A phenylalanine set among alanines, a leucine and a valine marked the middle of the site on the target, a RiboL-PSP-HEPN domain-containing protein from Rhodococcus. Acidic side chains lay on either side of this nonpolar patch, and the starting design, a 70-residue minibinder, met the surface with two helices.

Target sequence: MWAAINQSPGTGDELDPIDILFGQLHDVMPHDYDWMLHSATVKDSVTAFEVYLESAAAEMLYQHHLKWAGRADRSVNWGVLKAFYARLGVDVDTDEVRLIRQLRHTLVHRRGALRTENDRKQFRTRDGLTVDLDLDYVQQSTSVLAKVVQAVEQAVVPYVSTSRRDLNLADAGGVRPRARGRAGQ

Starting binder: MKFFDFRKPFVRVLKKYLKLYIEYIKYKASKSDDEDSKEEAEKALGKIKKLLKKNLGLFDFDIDDDDDDD

Computed backbone of the complex, before any changes:
Amino acid sequence: MWAAINQSPGTGDELDPIDILFGQLHDVMPHDYDWMLHSATVKDSVTAFEVYLESAAAEMLYQHHLKWAGRADRSVNWGVLKAFYARLGVDVDTDEVRLIRQLRHTLVHRRGALRTENDRKQFRTRDGLTVDLDLDYVQQSTSVLAKVVQAVEQAVVPYVSTSRRDLNLADAGGVRPRARGRAGQ
Amino acid sequence: MKFFDFRKPFVRVLKKYLKLYIEYIKYKASKSDDEDSKEEAEKALGKIKKLLKKNLGLFDFDIDDDDDDD
């Protein structure tokens, strides 16, 4: 949801962002505040990346008088998004993106704990028990996401300019024409 | 509405955390009397500024041009 990204204190003058971060974590005080900042950066970056993909796809459908078909009209999932962008020639579900999304999942649900041998093989670790998240890992992760956003923007130009190409998605499934009703409904 | 404005929220998240990294490192350095800690802070700030250039430069975004975000 876009609102979460914009819910930082409006002025910022009331509280130092660092003090807000530490205050939110005081009840579960980790020994490594650097790790917590790294973790938050990855989690929020992946969320913002997914929101971007959903919002951009929704706008493209709107401009072309299309909407998601079936249950996707209520809740768009990753499978729907990757299929949509694949139709435009962009692979948003690369091995690197998939690994970063799995990293976010591990951070959100297990606080970075590695529970399987596959986890220990695919994520950086010093002790075999938790993800070793450092600035370079964060930088690599955000760079991967940023490059995909740029590739999406390059791929969508033909479909959203004033001389736009028609979206030829009628046969792809997952989308339908909008009904000829009142615009506000 | 311009279609390419949808990237701005993603870019704002990147800028938010880079600002938090900068402030966190400054805060840690301000709490230390140790010269080695100050040198580590300068190295970390340089690293974060390079990260800012690399990621934000992909979008032709001027890091000093964010008056609308505040």

All structures and binding outcomes here were predicted by computer, and none was measured. Each mutant carried edits to the binder and was compared with its parent, the best design at that point.

For the Phe3Arg, Phe10Tyr and Arg12Lys mutant, predicted binding strength shrank sharply, and no reliable complex emerged. In the parent's first helix, Phe3 had lain against target Ala56, Glu59, Met60, Val156 and Val160, while Phe10 covered the central patch and Arg12 had no regular partner. Adding polarity at two largely greasy spots probably did the harm.

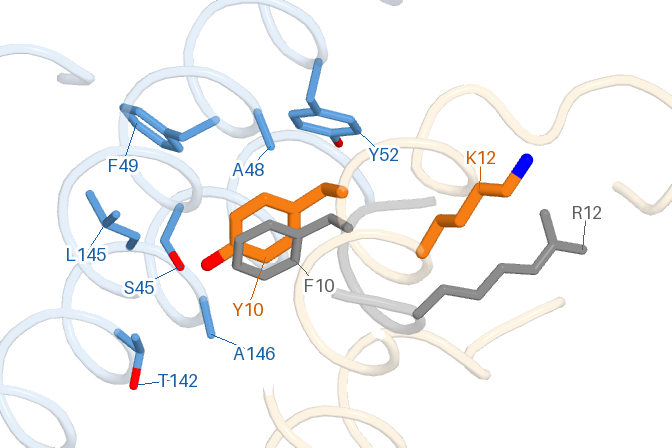
Phe10Tyr and Arg12Lys near target Ala48, Phe49 and Leu145, with old side chains gray, new ones orange and target residues blue. These views use one predicted model apiece and draw its polar contacts as dashes; some don't hold up in repeat predictions, and the text doesn't count them.

Following Leu20Pro, Lys54Phe and Phe59Met, the binder was expected to bind far less tightly and could not be placed with confidence. Leu20 had touched target Leu37; on the second helix, Lys54 had grazed target Gln139 and Phe59 had covered target Ala146, Val149 and Gln150. Proline disrupts a helix's backbone hydrogen bonds, making it a plausible but unproven cause.

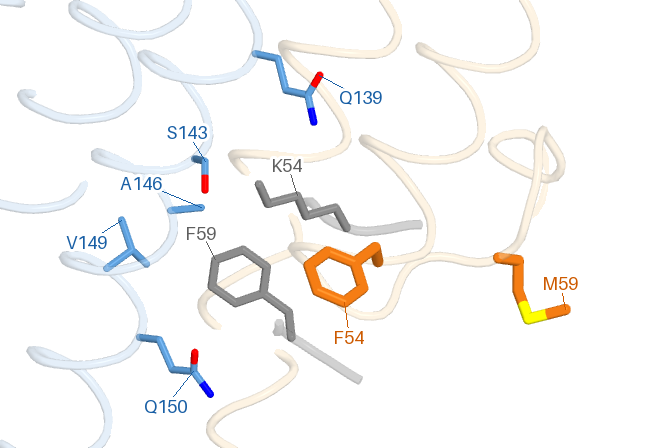
Phe59Met and Lys54Phe, overlaid on the parent's pose, near target Gln139, Ala146 and Val149.

The set Phe4Ala, Arg12Tyr, Tyr17Arg and Tyr24Lys fell far below the parent in predicted binding, with no dependable pose. Tyr17 and Tyr24 had both rested on target Leu37 while hydrogen-bonding to target Asp44 and Asp34, respectively, and Phe4 had met target Glu153 and Val157. Positive charges might complement those aspartates, but apparently could not make up for the lost rings.

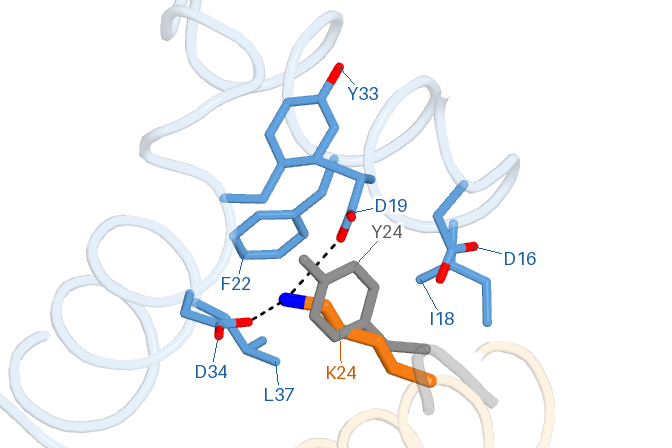
Tyr24Lys beside target Phe22, Tyr33, Asp34 and Leu37.

With Phe10Tyr alone in place, the modelled binder underperformed the parent. The ring kept target Ala48, Phe49, Ala146 and Val149 and gained a hydrogen bond to the Ala146 backbone, but lost Leu145. Binder Leu14 also left target Thr142, and binder Lys54 approached the like charge of target Lys147. Accommodating a hydroxyl in this nonpolar patch probably cost more than the bond repaid.

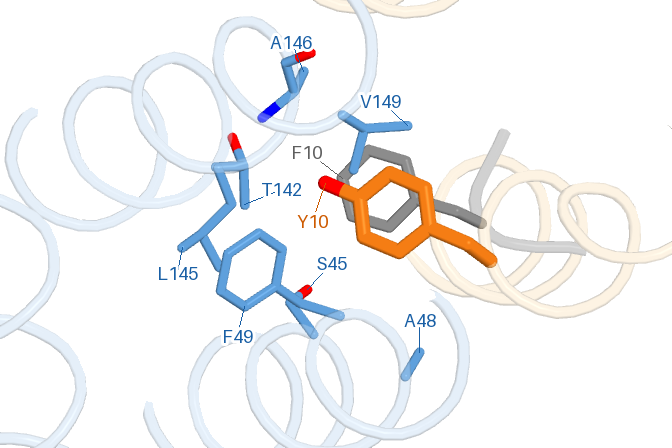
Phe10Tyr among target Ala48, Phe49, Leu145, Ala146 and Val149.

Computed binding after Phe10Val and Lys54Asn was much weaker, and the binder's placement became uncertain. Since Lys54 had only brushed target Gln139, the likelier explanation was that valine, though hydrophobic, was too short to span the central patch.

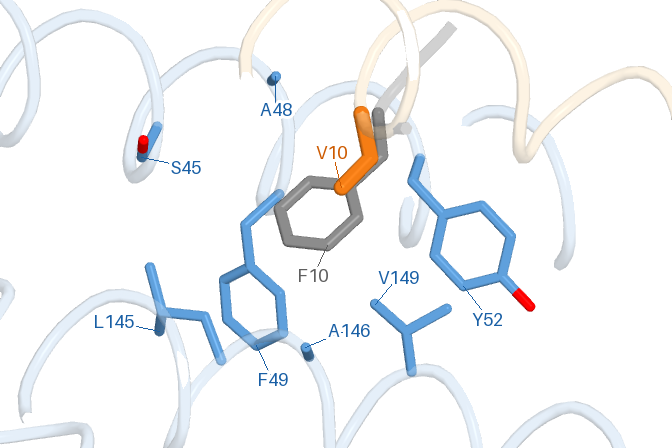
Phe10Val facing target Ala48, Phe49 and Val149.

The prediction for Arg7Tyr was essentially no effect on binding, so the parent stayed. Tyrosine still lay against target Tyr52 and Glu153 but gave up the salt bridge to the latter. That charge pair seemed dispensable, or the ring's packing offset its loss.

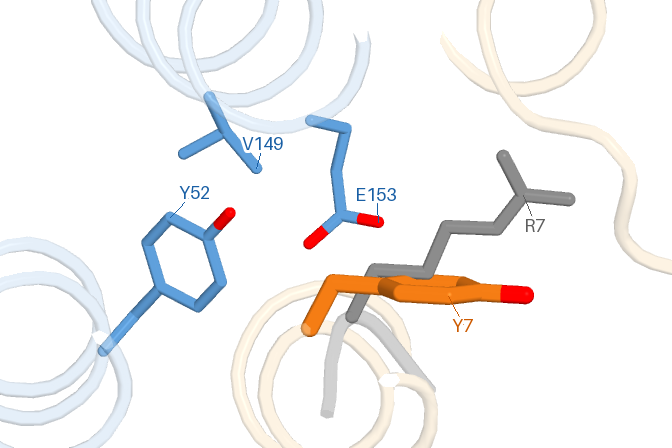
Arg7Tyr next to target Tyr52, Val149 and Glu153.

For the Tyr27Glu and Lys28Glu mutant, predicted binding strength persisted at about the parent's level, and neither edit was kept. Tyr27 had skimmed target Ile18 and Phe22, and Lys28 had formed a salt bridge with target Asp34; neither glutamate found a lasting partner. Water competes for charges at an interface's edge, which may explain the tolerance.

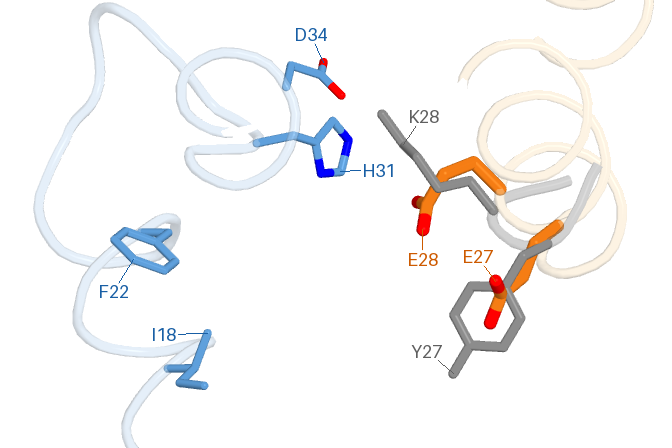
Tyr27Glu and Lys28Glu near target Ile18, Phe22 and Asp34.

Following Phe6Ala, Tyr24Trp and Asp70Asn, the binder was predicted to bind more tightly, and it became the parent. Ala6 retained target Tyr52 and Ser55 and exchanged Glu59 for Ala56. Trp24 lost target Phe22 but kept Tyr33, Leu37 and the hydrogen bond to Asp34, which an indole can also donate. Loop position 70 stayed out of the interface. Less crowding at position 6 or the broader ring at 24 could have helped.

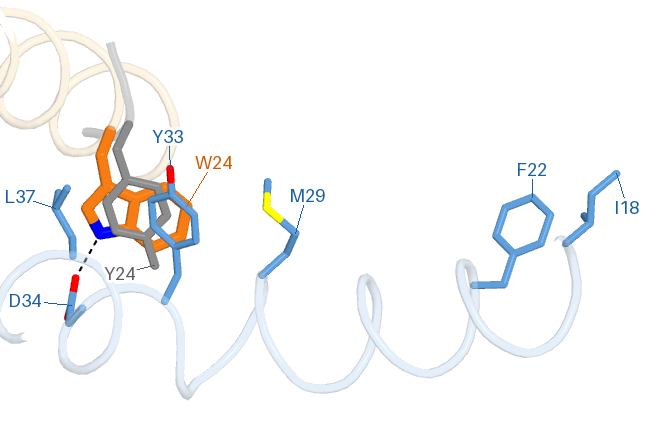
Tyr24Trp with target Phe22, Tyr33, Asp34 and Leu37.

Against this parent, the set Ala6Thr, Phe10Met and Trp24Tyr stood lower in predicted binding. Thr6 and Tyr24 kept their predecessors' partners, whereas Met10 held only target Ala48 and Phe49, losing Leu145, Ala146 and Val149. This suggested that a flexible chain covered the patch less well than a flat ring.

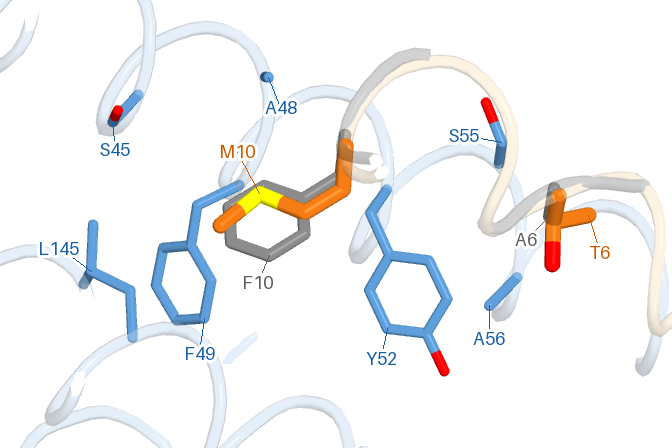
Phe10Met and Ala6Thr near target Ala48, Phe49, Tyr52 and Ser55.

With Phe3Trp, Lys28Arg and Ile48Ser in place, the binder trailed the parent in the predictions. Trp3 traded target Met60 for Val160, and Arg28 preserved the salt bridge to target Asp34. Ser48 scarcely reached target Leu135, where isoleucine had nestled. That lost hydrophobic contact or the bulk at position 3 may have been responsible.

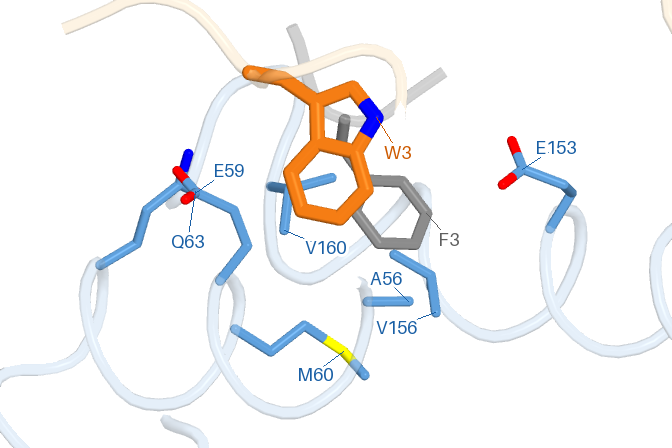
Phe3Trp beside target Ala56, Glu59, Met60 and Val160.

Expected binding after Val13Tyr, Lys47Ser, Asn55His and Phe59Arg was far weaker, without a trustworthy bound arrangement. Val13 had sat against target Asp44 and Ala48, Lys47 had paired with target Asp136, and Asn55 and Phe59 had shared target Ala146. Crowding, a lost salt bridge and a charge on nonpolar surface were all possible causes.

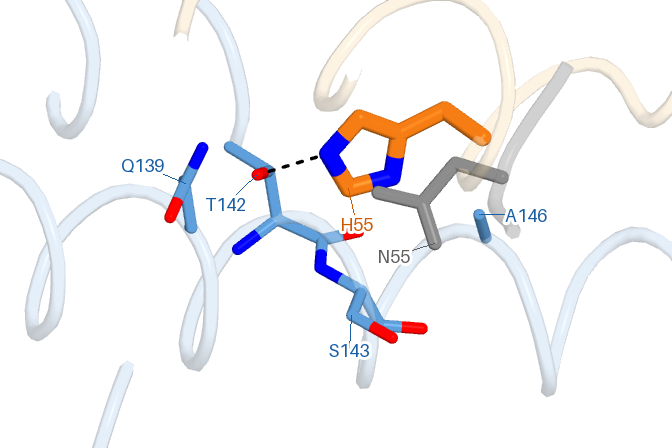
Asn55His near target Gln139, Thr142, Ser143 and Ala146.

The prediction for Phe3Val with Leu51Ser was enhanced binding, and both were carried forward. Val3 touched target Glu59, Val156 and Val160, giving up Ala56 and Met60, while Ser51 kept target Gln139. Binder Lys2 and Phe4 gained contacts with target Glu59 and Val157, respectively. The smaller valine may have let its neighbors settle, and serine may have suited the polar glutamine.

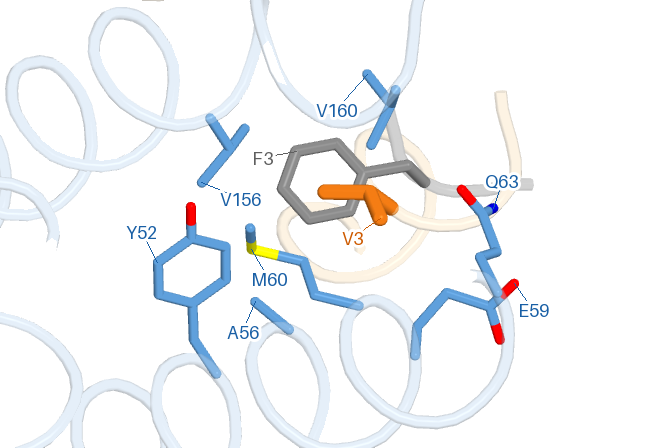
Phe3Val among target Glu59, Met60, Val156 and Val160.

For the Lys19Phe mutant, computed binding strength held roughly steady, and the edit was dropped. Neither side chain at this first-helix position engaged the target consistently, so the ring presumably had nothing to bury against.

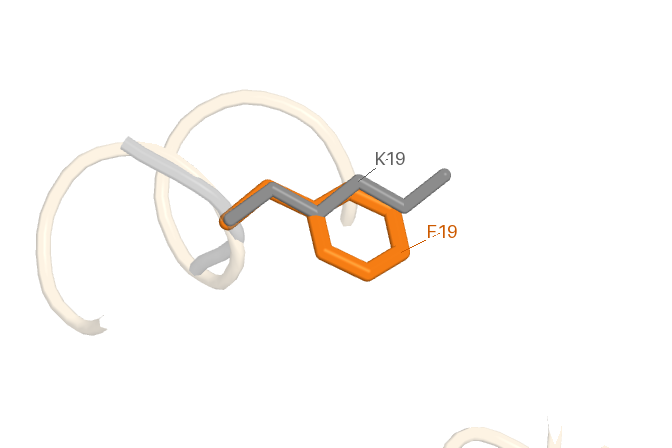
Lys19Phe, with no target residue near enough to be drawn.

Following Ala6Phe and Lys28Glu, the binder was expected to bind far less tightly. Phe6 reached target Glu59, while binder Lys2 and Val3 lost that residue and binder Phe4 lost target Glu153. Glu28 gave up the salt bridge to target Asp34. Because Lys28Glu had been tolerated earlier, albeit in another background, displacement of neighbors by the ring seemed the likelier cause.

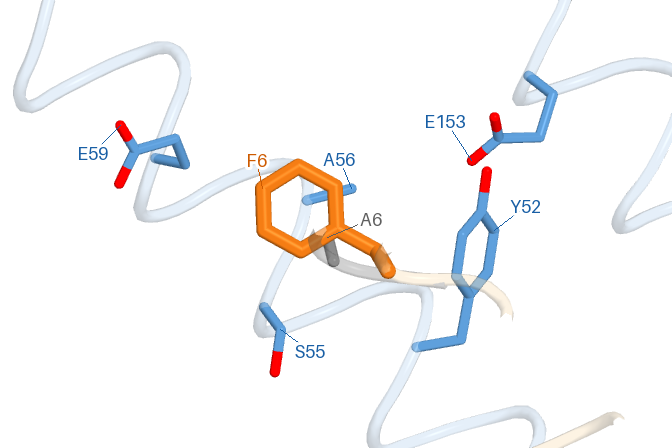
Ala6Phe against target Tyr52, Ser55, Ala56 and Glu59.

The single edit Asn55Phe outperformed the parent in predicted binding and was kept. The second-helix ring retained target Ser143 and Ala146 and added Thr142. Nearby, binder Ser51 and Lys54 gained hydrogen bonds to target Gln139 and Ser143, respectively. These small target side chains probably left room for a ring that seated the helix better.

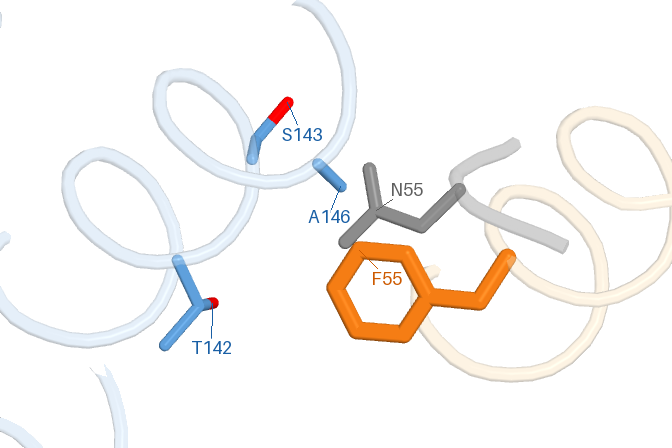
Asn55Phe over target Thr142, Ser143 and Ala146.

With Phe4Arg, Ala6Leu, Ala44Leu and Lys49Glu in place, the binder was predicted to outbind the parent, and all four were kept. Arg4 gave up phenylalanine's packing and only grazed target Glu153, but binder Val3 picked up target Glu153 and Val157. Leu6 lay on target Tyr52, Ala56 and Glu59, and Leu44 pressed against target Leu135, which alanine had hardly reached. Glu49 had no stable partner, while binder Lys16 gained a salt bridge to target Asp44. The leucines plausibly improved the fit, though neither was tested alone.

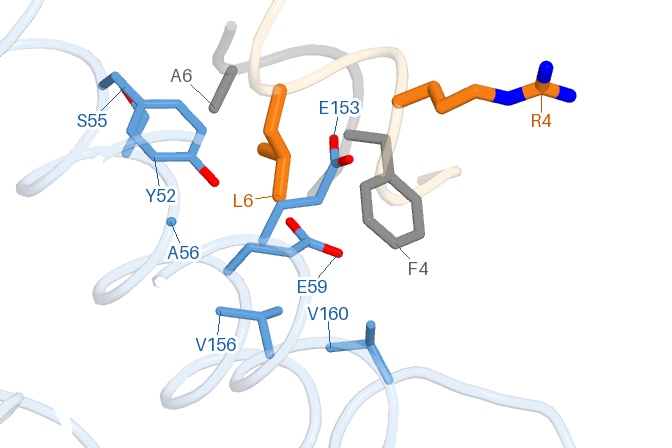
Ala6Leu and Phe4Arg near target Tyr52, Ala56, Glu59 and Glu153.

Predicted binding after Ile25Tyr, Ile63Ala and Asp66Phe was weaker. Tyr25 made only glancing contact with target Asp34, His38 and Leu135, and both loop positions remained unengaged. The hydrogen bonds from binder Ser51 and Lys54 disappeared, but contacts at the edited positions did not explain why.

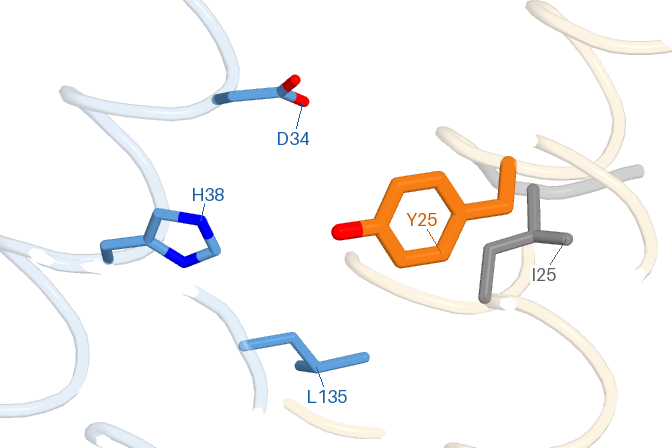
Ile25Tyr beside target Asp34, His38 and Leu135.

The best design overall carried Phe3Val, Phe4Arg, Phe6Leu, Tyr24Trp, Ala44Leu, Lys49Glu, Leu51Ser, Asn55Phe and Asp70Asn. It was predicted to bind far better than the start, with a confidently modelled interface.

Final binder: MKVRDLRKPFVRVLKKYLKLYIEWIKYKASKSDDEDSKEEAEKLLGKIEKSLKKFLGLFDFDIDDDDDDN

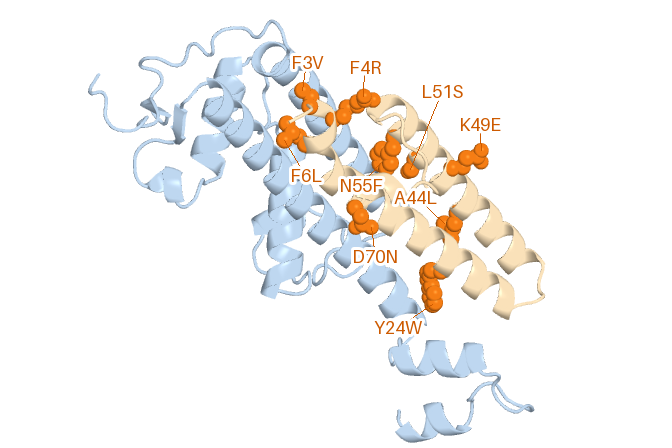
The final complex, with the target pale blue, the binder pale orange and side chains that differ from the start as orange spheres.

Taken together, the predictions favored a binder with Phe10 on the nonpolar patch around target Phe49 and Phe55 over target Thr142 and Ala146, both supported by single edits. Evidence from combined edits pointed to modest aliphatic side chains at binder positions 3 and 6, and to Leu44 and Ile48 against target Leu135. The favored design also kept Phe59 on target Val149 and used hydrogen-bonding aromatics, Tyr17, Tyr21 and Trp24, opposite target Asp44, His38 and Asp34, although their separate contributions were untested.

The predictions disfavored every mutant that replaced binder Phe10, along with combinations that introduced a large ring at position 3 or 6, a proline in the first helix, or charges in place of the aromatics at 17, 24 and 59. The salt bridges from binder Arg7 and Lys28 appeared to matter less than well-fitted nonpolar packing.